# Antibody Fv variants against a Bacteroidota helix-turn-helix protein

The target was a helix-turn-helix protein from Bacteroidota, or possibly one domain of it.

Target sequence: MTEENTFLYSIGRNIAKLRRKKGLSQLDVCAEIKMEKPNLSSIENGRQNVTSLTLLKIAKAIGVEVKEFFEI

Starting Fv, with heavy (HC) and light (LC) chains each numbered sequentially: VH: QVQLVQSGAEVKKPGSSVKVSCKASGGTFDDDNVHWVRQAPGQGLEWMGEIIFSNLATDYNQRFKGRVTITADESTSTAYMELSSLRSEDTAVYYCAREFPFVVSADLDIWGQGTLVTVSS VL: DIVMTQTPLSLSVTPGQPASISCRSSQSLVLFDGLIVLHWYLQKPGQSPQLLIYEVSNRFSGVPDRFSGSGSGTDFTLKISRVEAEDVGVYYCMQSLFGRITFGQGTKLEIK

Modelled complex:
């Protein structure tokens, strides 16, 4: 497994975890940031690389800081 | 509390197909990842594949490539697993299971009751 | 595919005695942030598998503290400090890297 693939997987799974802990659906976040649900699903399952600005948008929609996506 | 309720036992002839359903009760699958796992009599657990409910993407164990199809109906919170070209060695209990939603890893916290499929020649 | 190898495949234990089950993976199960995607399941006779320990050492809700997990990299251990009659069944280790799952062969635990 590549370092890049493990990185994307870890970040995506942390986004999903934090979103669920806030009681938010994927649709709730997608509506807030004008994103299609399949794109967020792909990000949360580590199948899509995204920009830091996209991570910021997701963090704001969830109500967390971007740094939390990188913490265990 | 969410429960996974599977369709009933089936007896099939070699060469036919079987389709097993798995319905979320007391909740929905929404953005869950649902896995299918089988267990032949007296044998261990064997992963067959998964479906991501939110985008319907699938991933299959290559041992079953070409014979297994996993689908979902979001409106009914139901996942399906279809296995074609059945052989006697496909006799097994088929389980669906859901990933535990509050951790990073894909571990399986809720399992269906299992569906016995008997392939009799 | 990541191969998971359990030893032993069968255990017979006197009640109150400890038990130890080993699991080895064919490759590292470590994610970027150090998280290890190795889990343990128990399948009691006639039942569906149930989650015991997730991510190496975290007991799932309702699992007694006599169950503990440890390990790193590719070598993992499940320990039961004092085996009870209710612990009979088949124990499986499982890896879930990238959502692709493989199980160990299973370890059947019996009371002697």
């Amino acid at each position: 497994m590549t370092e890049e693939n493990t990185f994307l997987y870890s970040i995506g799974r942390n986004i999903a975890k934090l979103r669920r802990k806030k009681g938010l659906s994927q649709l709730d976040v997608c509506a807030e940031i004008k994103m299609e649900k399949p794109n967020l699903s792909s990000i949360e399952n580590g199948r899509q690389n995204v920009t830091s600005l996209t991570l910021l948008k997701i963090a704001k929609a969830i109500g967390v800081e971007v740094k939390e996506f990188f913490e265990i | 509390q969410v429960q996974l309720v599977q369709s009933g036992a089936e007896v099939k002839k070699p060469g036919s197909s079987v389709k097993v359903s798995c319905k979320a009760s007391g909740g929905t699958f929404d953005d869950d990842n649902v896995h299918w796992v089988r267990q032949a009599p007296g044998q261990g657990l064997e992963w067959m594949g998964e479906i991501i409910f939110s985008n319907l993407a699938t991933d299959y164990n290559q041992r079953f490539k070409g014979r297994v199809t996993i689908t979902a109906d979001e409106s009914t919170s139901t996942a399906y697993m279809e296995l074609s070209s059945l052989r006697s060695e496909d006799t097994a209990v088929y389980y669906c299971a859901r990933e535990f939603p509050f951790v990073v890893s894909a571990d399986l916290d809720i399992w269906g009751q299992g569906t016995l499929v008997t392939v009799s020649s | 595919d990541i191969v998971m190898t359990q030893t032993p495949l069968s255990l017979s234990v006197t009640p109150g005695q400890p038990a130890s089950i080993s699991c080895r993976s064919s490759q590292s199960l470590v994610l970027f942030d150090g998280l290890i995607v190795l889990h343990w399941y128990l399948q009691k006779p006639g039942q569906s598998p149930q989650l015991l320990i997730y991510e190496v050492s975290n007991r799932f809700s309702g699992v007694p503290d006599r169950f503990s997990g440890s390990g790193s990299g590719t070598d993992f251990t499940l320990k039961i400090s004092r085996v009870e009659a209710e612990d009979v069944g088949v124990y499986y280790c499982m890896q879930s890297l990238f959502g692709r799952i493989t199980f160990g062969q299973g370890t059947k635990l019996e009371i002697k």

All structures and effects on binding were computed by a model, and none was measured.

## Design 1: HC Pro101 to Ser

HC Pro101 to Ser was a predicted impairment relative to the start. Neither version could be placed reliably on the target, so contacts offered no explanation. Proline restricts the backbone, and serine may have loosened CDR-H3.

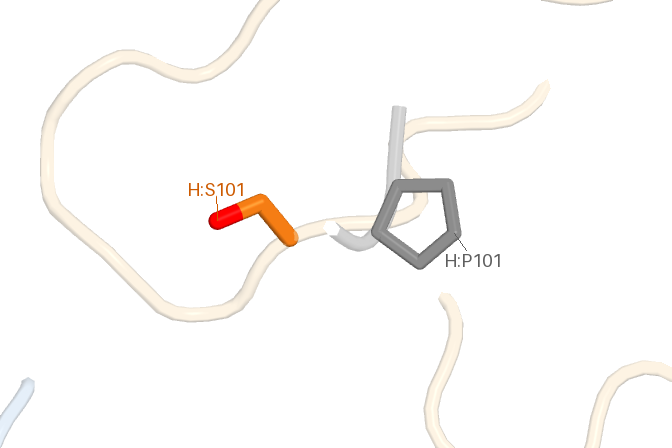
HC Pro101 to Ser, with the old binder laid onto the new pose, the old side chain gray and the new orange; target residues, blue in other close-ups, were too distant to draw. Throughout, dashed lines are the polar contacts of just the one model drawn; the text goes by what most predictions agree on, which may be fewer bonds.

## Design 2: HC Val104 to Trp

When it came to HC Val104 to Trp, predicted binding got worse than that of the start. The pose remained uncertain, though the large indole ring may have been hard to accommodate in CDR-H3.

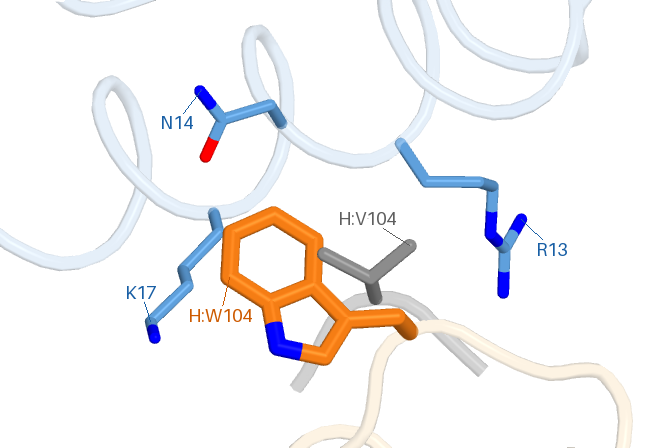
HC Val104 to Trp, with target Arg13, Asn14 and Lys17.

## Design 3: HC Asp31 to Val

Under HC Asp31 to Val, the modelled interface became weaker than the starting one. CDR-H1 traded a negative charge for a small hydrophobic group, but without a dependable pose the loss could not be traced to a contact.

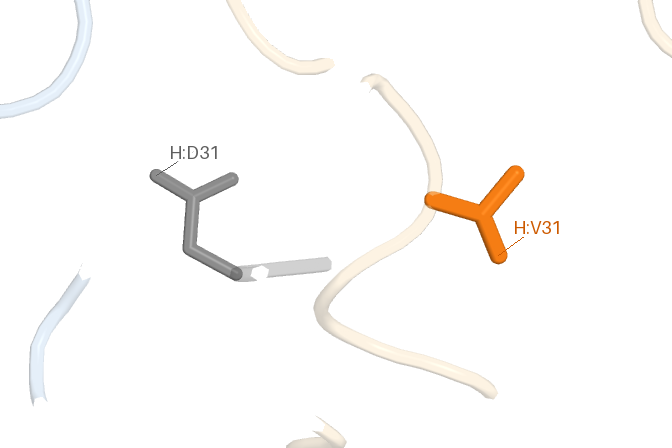
HC Asp31 to Val, with the old binder laid onto the new pose and no target residue near enough to draw.

## Design 4: HC Val103 to Tyr

HC Val103 to Tyr was a computed setback against the start. It put a bulky aromatic side chain into CDR-H3, but the binder's placement was uncertain before and after, leaving the cause open.

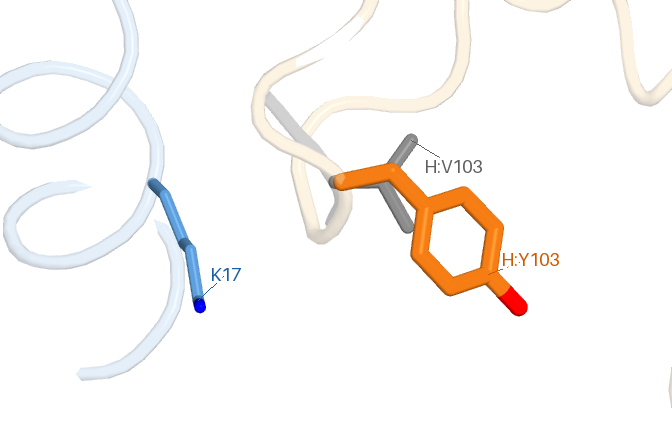
HC Val103 to Tyr, with target Lys17.

## Design 5: HC Ser54 to Asp

With HC Ser54 to Asp, predicted binding fell below that of the start. The edit added a negative charge to CDR-H2, and neither structure was trustworthy enough to show what this position faced.

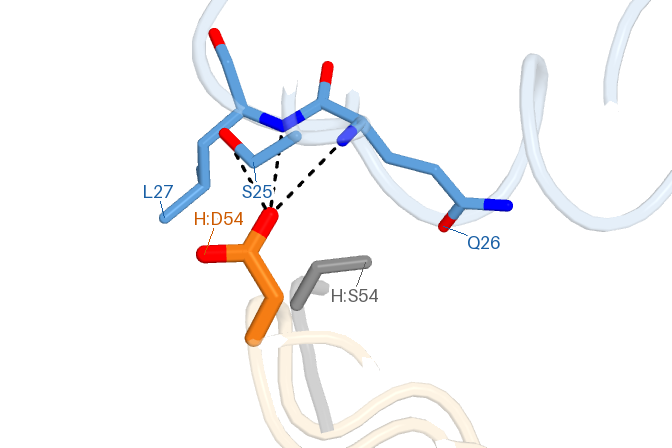
HC Ser54 to Asp, with the old binder laid onto the new pose beside target Ser25, Gln26 and Leu27.

## Design 6: HC Ser54 to Asn

Under HC Ser54 to Asn, the interface was expected to weaken, and the start remained the running best. Again no reliable pose emerged. Since neutral asparagine lost ground just as aspartate had, charge alone seemed an unlikely cause.

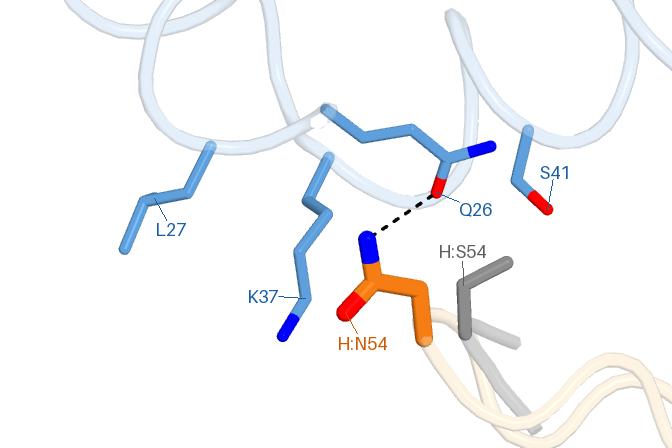
HC Ser54 to Asn, with target Gln26, Leu27, Lys37 and Ser41.

## Design 7: LC Phe98 to Leu

LC Phe98 to Leu was a large predicted improvement, and this design became the running best. Where the start had no settled pose, the leucine in CDR-L3 now rested against target Met1, Asn5, Thr6 and Tyr9, at the N-terminus and the first helix. A smaller, more flexible hydrophobic side chain probably fitted a surface that the rigid phenyl ring could not.

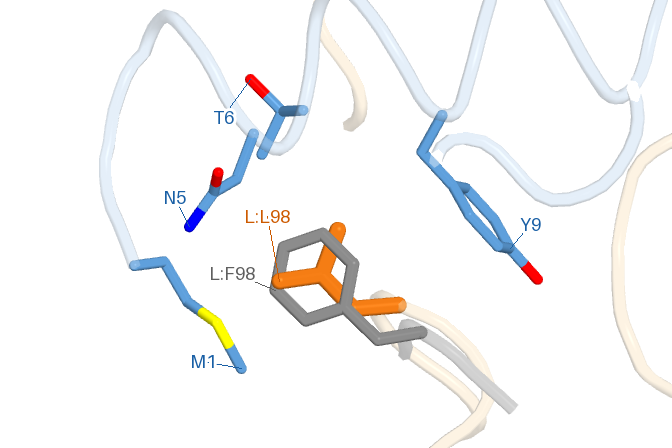
LC Phe98 to Leu, with target Met1, Asn5, Thr6 and Tyr9.

## Design 8: HC Glu99 to Asp

As for HC Glu99 to Asp, predicted binding got worse than that of the running best. The CDR-H3 glutamate had formed a salt bridge with target Arg13, whereas aspartate held no lasting contact, probably because it was one methylene too short. Also lost were the salt bridges from HC Asp30 to target Lys37 and from HC Asp31 to target Arg20, along with the backbone hydrogen bond between HC Pro101 and target Arg20.

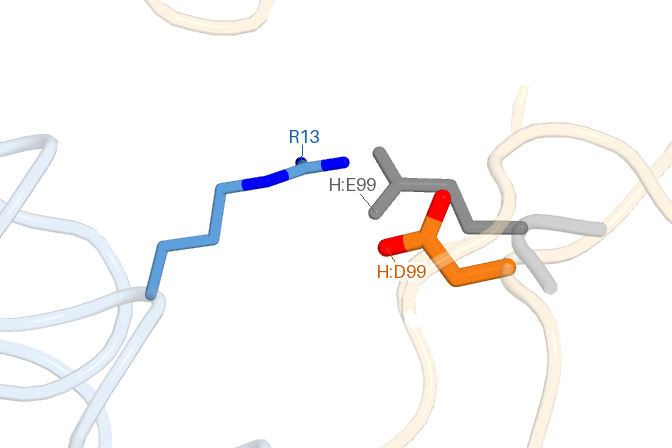
HC Glu99 to Asp, with target Arg13.

## Design 9: HC Ser54 to Tyr

Under HC Ser54 to Tyr, the modelled interface became far weaker. In the running best, serine hydrogen-bonded to target Gln26 and Ser41, but with tyrosine the binder could no longer be placed with confidence. Together with the aspartate and asparagine results, this suggested a tight polar site with little room beyond a serine.

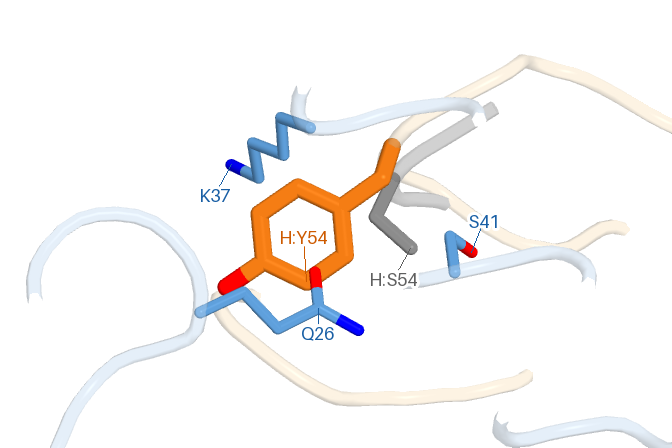
HC Ser54 to Tyr, with the variant laid onto the earlier pose beside target Gln26, Lys37 and Ser41.

## Design 10: HC Ala106 to Gly

HC Ala106 to Gly was a predicted impairment. Alanine had only grazed target Tyr9 and Arg13, and glycine grazed Tyr9 alone. Although LC Ile2 gained contact with target Met1, the backbone hydrogen bonds from HC Ser105 to target Arg13 and from LC Gly99 to target Tyr9 disappeared. The methyl group may have mattered mainly by holding CDR-H3 in shape.

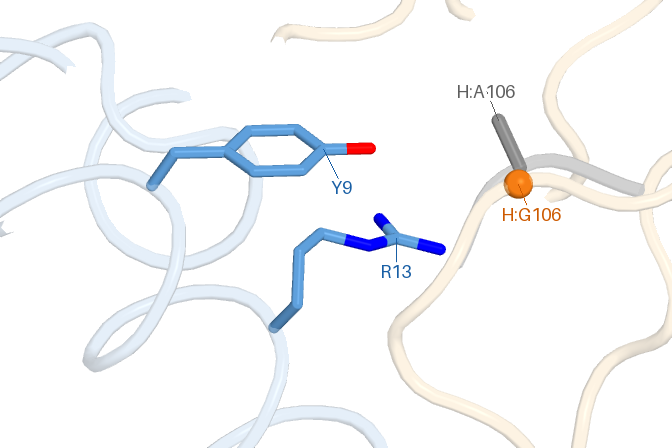
HC Ala106 to Gly, with target Tyr9 and Arg13.

## Design 11: LC Leu35 to Ile

When it came to LC Leu35 to Ile, predicted binding stayed about where it was, and the edit was not kept. Both isomers lay against target Ile72, suggesting that this CDR-L1 contact tolerated a change in branching.

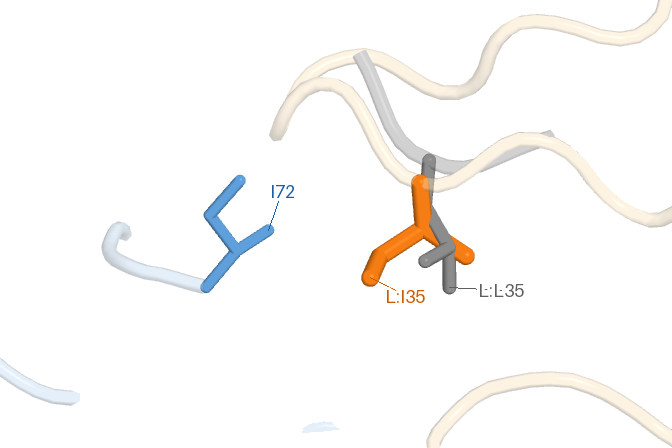
LC Leu35 to Ile, with target Ile72.

## Design 12: HC Asp107 to Val

Under HC Asp107 to Val, the modelled interface became stronger, and the edit joined LC Leu98 in the running best. Neither residue made a persistent contact with the target, so contacts did not explain the gain. An indirect effect on the conformation of CDR-H3 was one possibility.

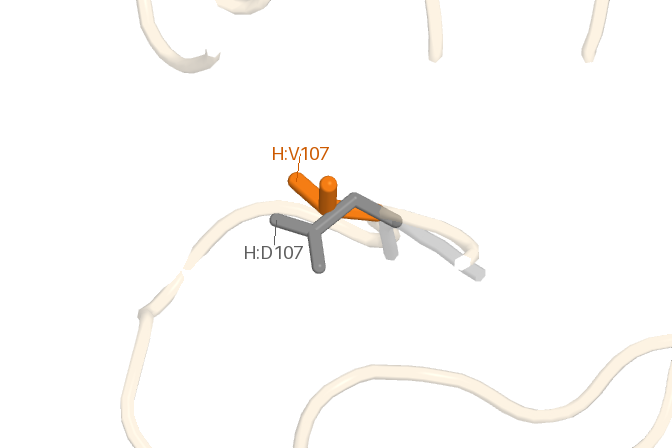
HC Asp107 to Val, with no target residue near enough to draw.

## Design 13: LC Gly34 to Ile

LC Gly34 to Ile was a computed step down. Both residues merely brushed target Ile72. Elsewhere, HC Phe102 gained packing with target Lys21 and LC Leu31 with target Thr6, while LC Asp33 came away from target Ile72 and LC Leu98 from target Asn5. Glycine may have allowed a CDR-L1 turn that branched isoleucine resisted.

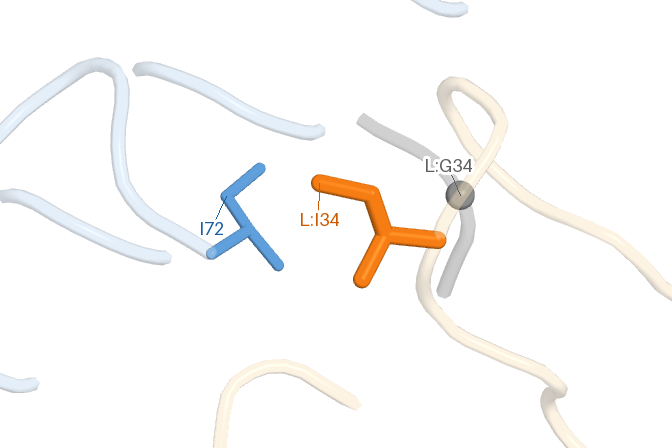
LC Gly34 to Ile, with target Ile72.

## Design 14: HC Val104 to Tyr

With HC Val104 to Tyr, predicted binding got worse. The backbone hydrogen bond to target Arg13 survived, but packing shifted from that arginine to target Asn14, Lys17 and Ile72, and LC Leu31 picked up target Thr6. As tryptophan had also lost ground here, a compact side chain next to the arginine seemed preferable to a ring with wider reach.

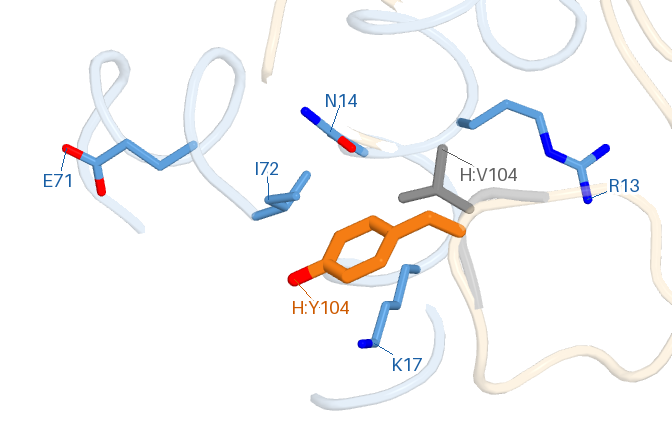
HC Val104 to Tyr, with target Arg13, Asn14, Lys17, Glu71 and Ile72.

## Design 15: LC Phe32 to Tyr

Under LC Phe32 to Tyr, the modelled interface became neither clearly stronger nor weaker, so phenylalanine stayed. Tyrosine kept the packing against target Phe7 and added target Glu3 and Thr6, with a backbone hydrogen bond to the latter. LC Leu31 also reached target Thr6. The cost of taking the hydroxyl out of water may have offset these additions.

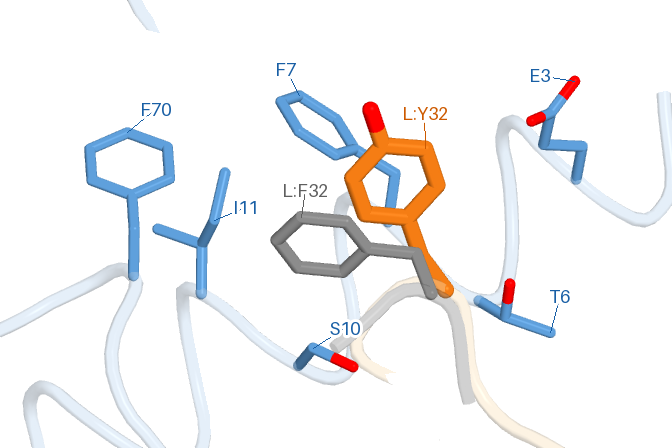
LC Phe32 to Tyr, with target Glu3, Thr6, Phe7, Ser10, Ile11 and Phe70.

## Design 16: LC Leu31 to Asn

LC Leu31 to Asn was a predicted loss. Leucine had leaned on target Tyr9, while asparagine only skimmed target Ser10. The polar amide was probably a poor substitute for hydrophobic contact with the ring, and new packing between LC Phe32 and target Thr6 did not compensate.

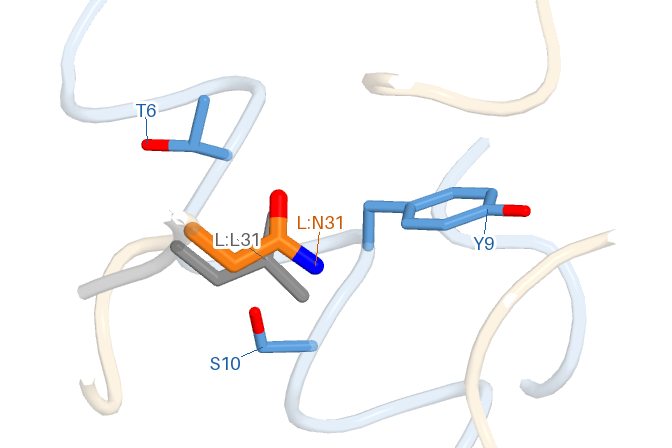
LC Leu31 to Asn, with target Thr6, Tyr9 and Ser10.

## Design 17: LC Asp33 to Gly

As for LC Asp33 to Gly, predicted binding got better, and the edit entered the running best. Aspartate had hydrogen-bonded to target Ser10 and touched target Ile72, whereas glycine had no stable contact. However, neighbouring LC Phe32 gained a backbone hydrogen bond to target Ser10 and packing with target Ile11 and Ile72. Glycine probably let CDR-L1 seat that ring more closely, outweighing the loss of contact between HC Ile52 and target Arg47.

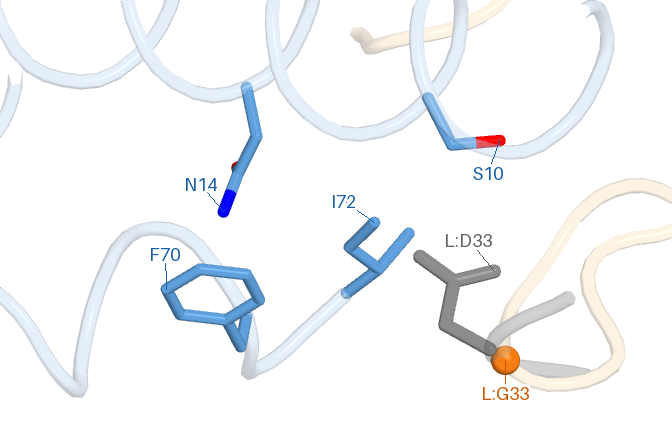
LC Asp33 to Gly, with target Ser10, Asn14, Phe70 and Ile72.

## Design 18: HC Ser54 to Asp

Under HC Ser54 to Asp, now made on the updated running best, the modelled interface became weaker. Serine's hydrogen bonds to target Gln26 and Ser41 gave way to a salt bridge with target Lys37. Pairing with a flexible lysine apparently did not replace the close fit of the small hydroxyl.

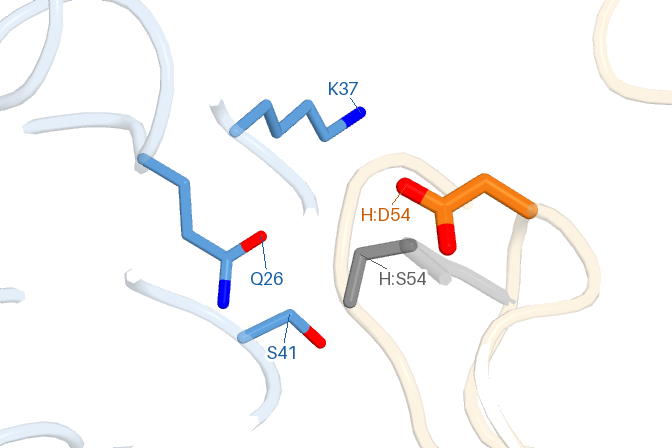
HC Ser54 to Asp, with target Gln26, Lys37 and Ser41.

## The overall best: LC Phe98 to Leu, HC Asp107 to Val and LC Asp33 to Gly

Design 17 was the overall best. Its predicted binding ranked far above that of the start, with moderate confidence in the modelled interface.

Final sequence: VH: QVQLVQSGAEVKKPGSSVKVSCKASGGTFDDDNVHWVRQAPGQGLEWMGEIIFSNLATDYNQRFKGRVTITADESTSTAYMELSSLRSEDTAVYYCAREFPFVVSAVLDIWGQGTLVTVSS VL: DIVMTQTPLSLSVTPGQPASISCRSSQSLVLFGGLIVLHWYLQKPGQSPQLLIYEVSNRFSGVPDRFSGSGSGTDFTLKISRVEAEDVGVYYCMQSLLGRITFGQGTKLEIK

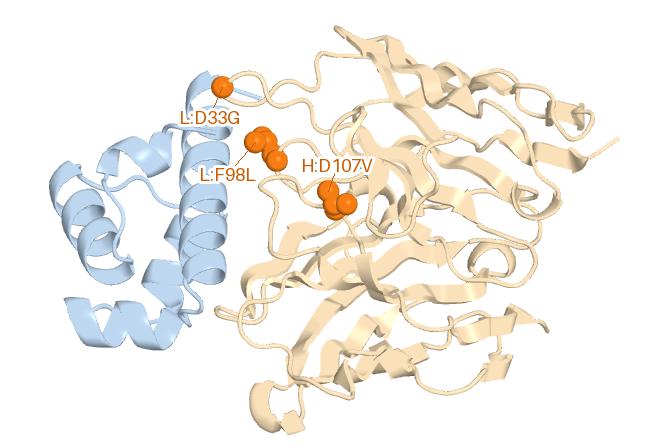
The whole final complex, with the target pale blue, the binder pale orange and the side chains that differ from the start as orange spheres.

## What this target wanted from a binder

The predictions favored acidic HC side chains facing the target's basic residues. HC Glu99 paired with target Arg13 and appeared to need its full length. HC Asp30 paired with target Lys37, HC Glu50 with target Arg47, and HC Asp31 with target Arg19 and Arg20, despite the nearby like charge of target Glu44. A small hydroxyl at HC Ser54 suited target Gln26 and Ser41, with HC Asn55 also bonding to target Ser41 and HC Asn33 to target Asn45. In CDR-H3, backbone hydrogen bonds tied HC Pro101 to target Arg20, and HC Val104 and Ser105 to target Arg13.

On the LC side, the predictions favored hydrophobic cover for the target's first helix and C-terminus: LC Leu31 and Leu98 against target Tyr9, an aromatic ring at LC position 32 against target Phe7, and leucine or isoleucine at LC position 35 against target Ile72. Glycine was preferred at LC positions 33 and 34, and valine over aspartate at HC position 107.

They disfavored aromatic bulk at LC position 98 and HC positions 54, 103 and 104, aspartate or asparagine at HC position 54, asparagine at LC position 31, valine at HC position 31, and more flexible replacements for HC Pro101 and Ala106.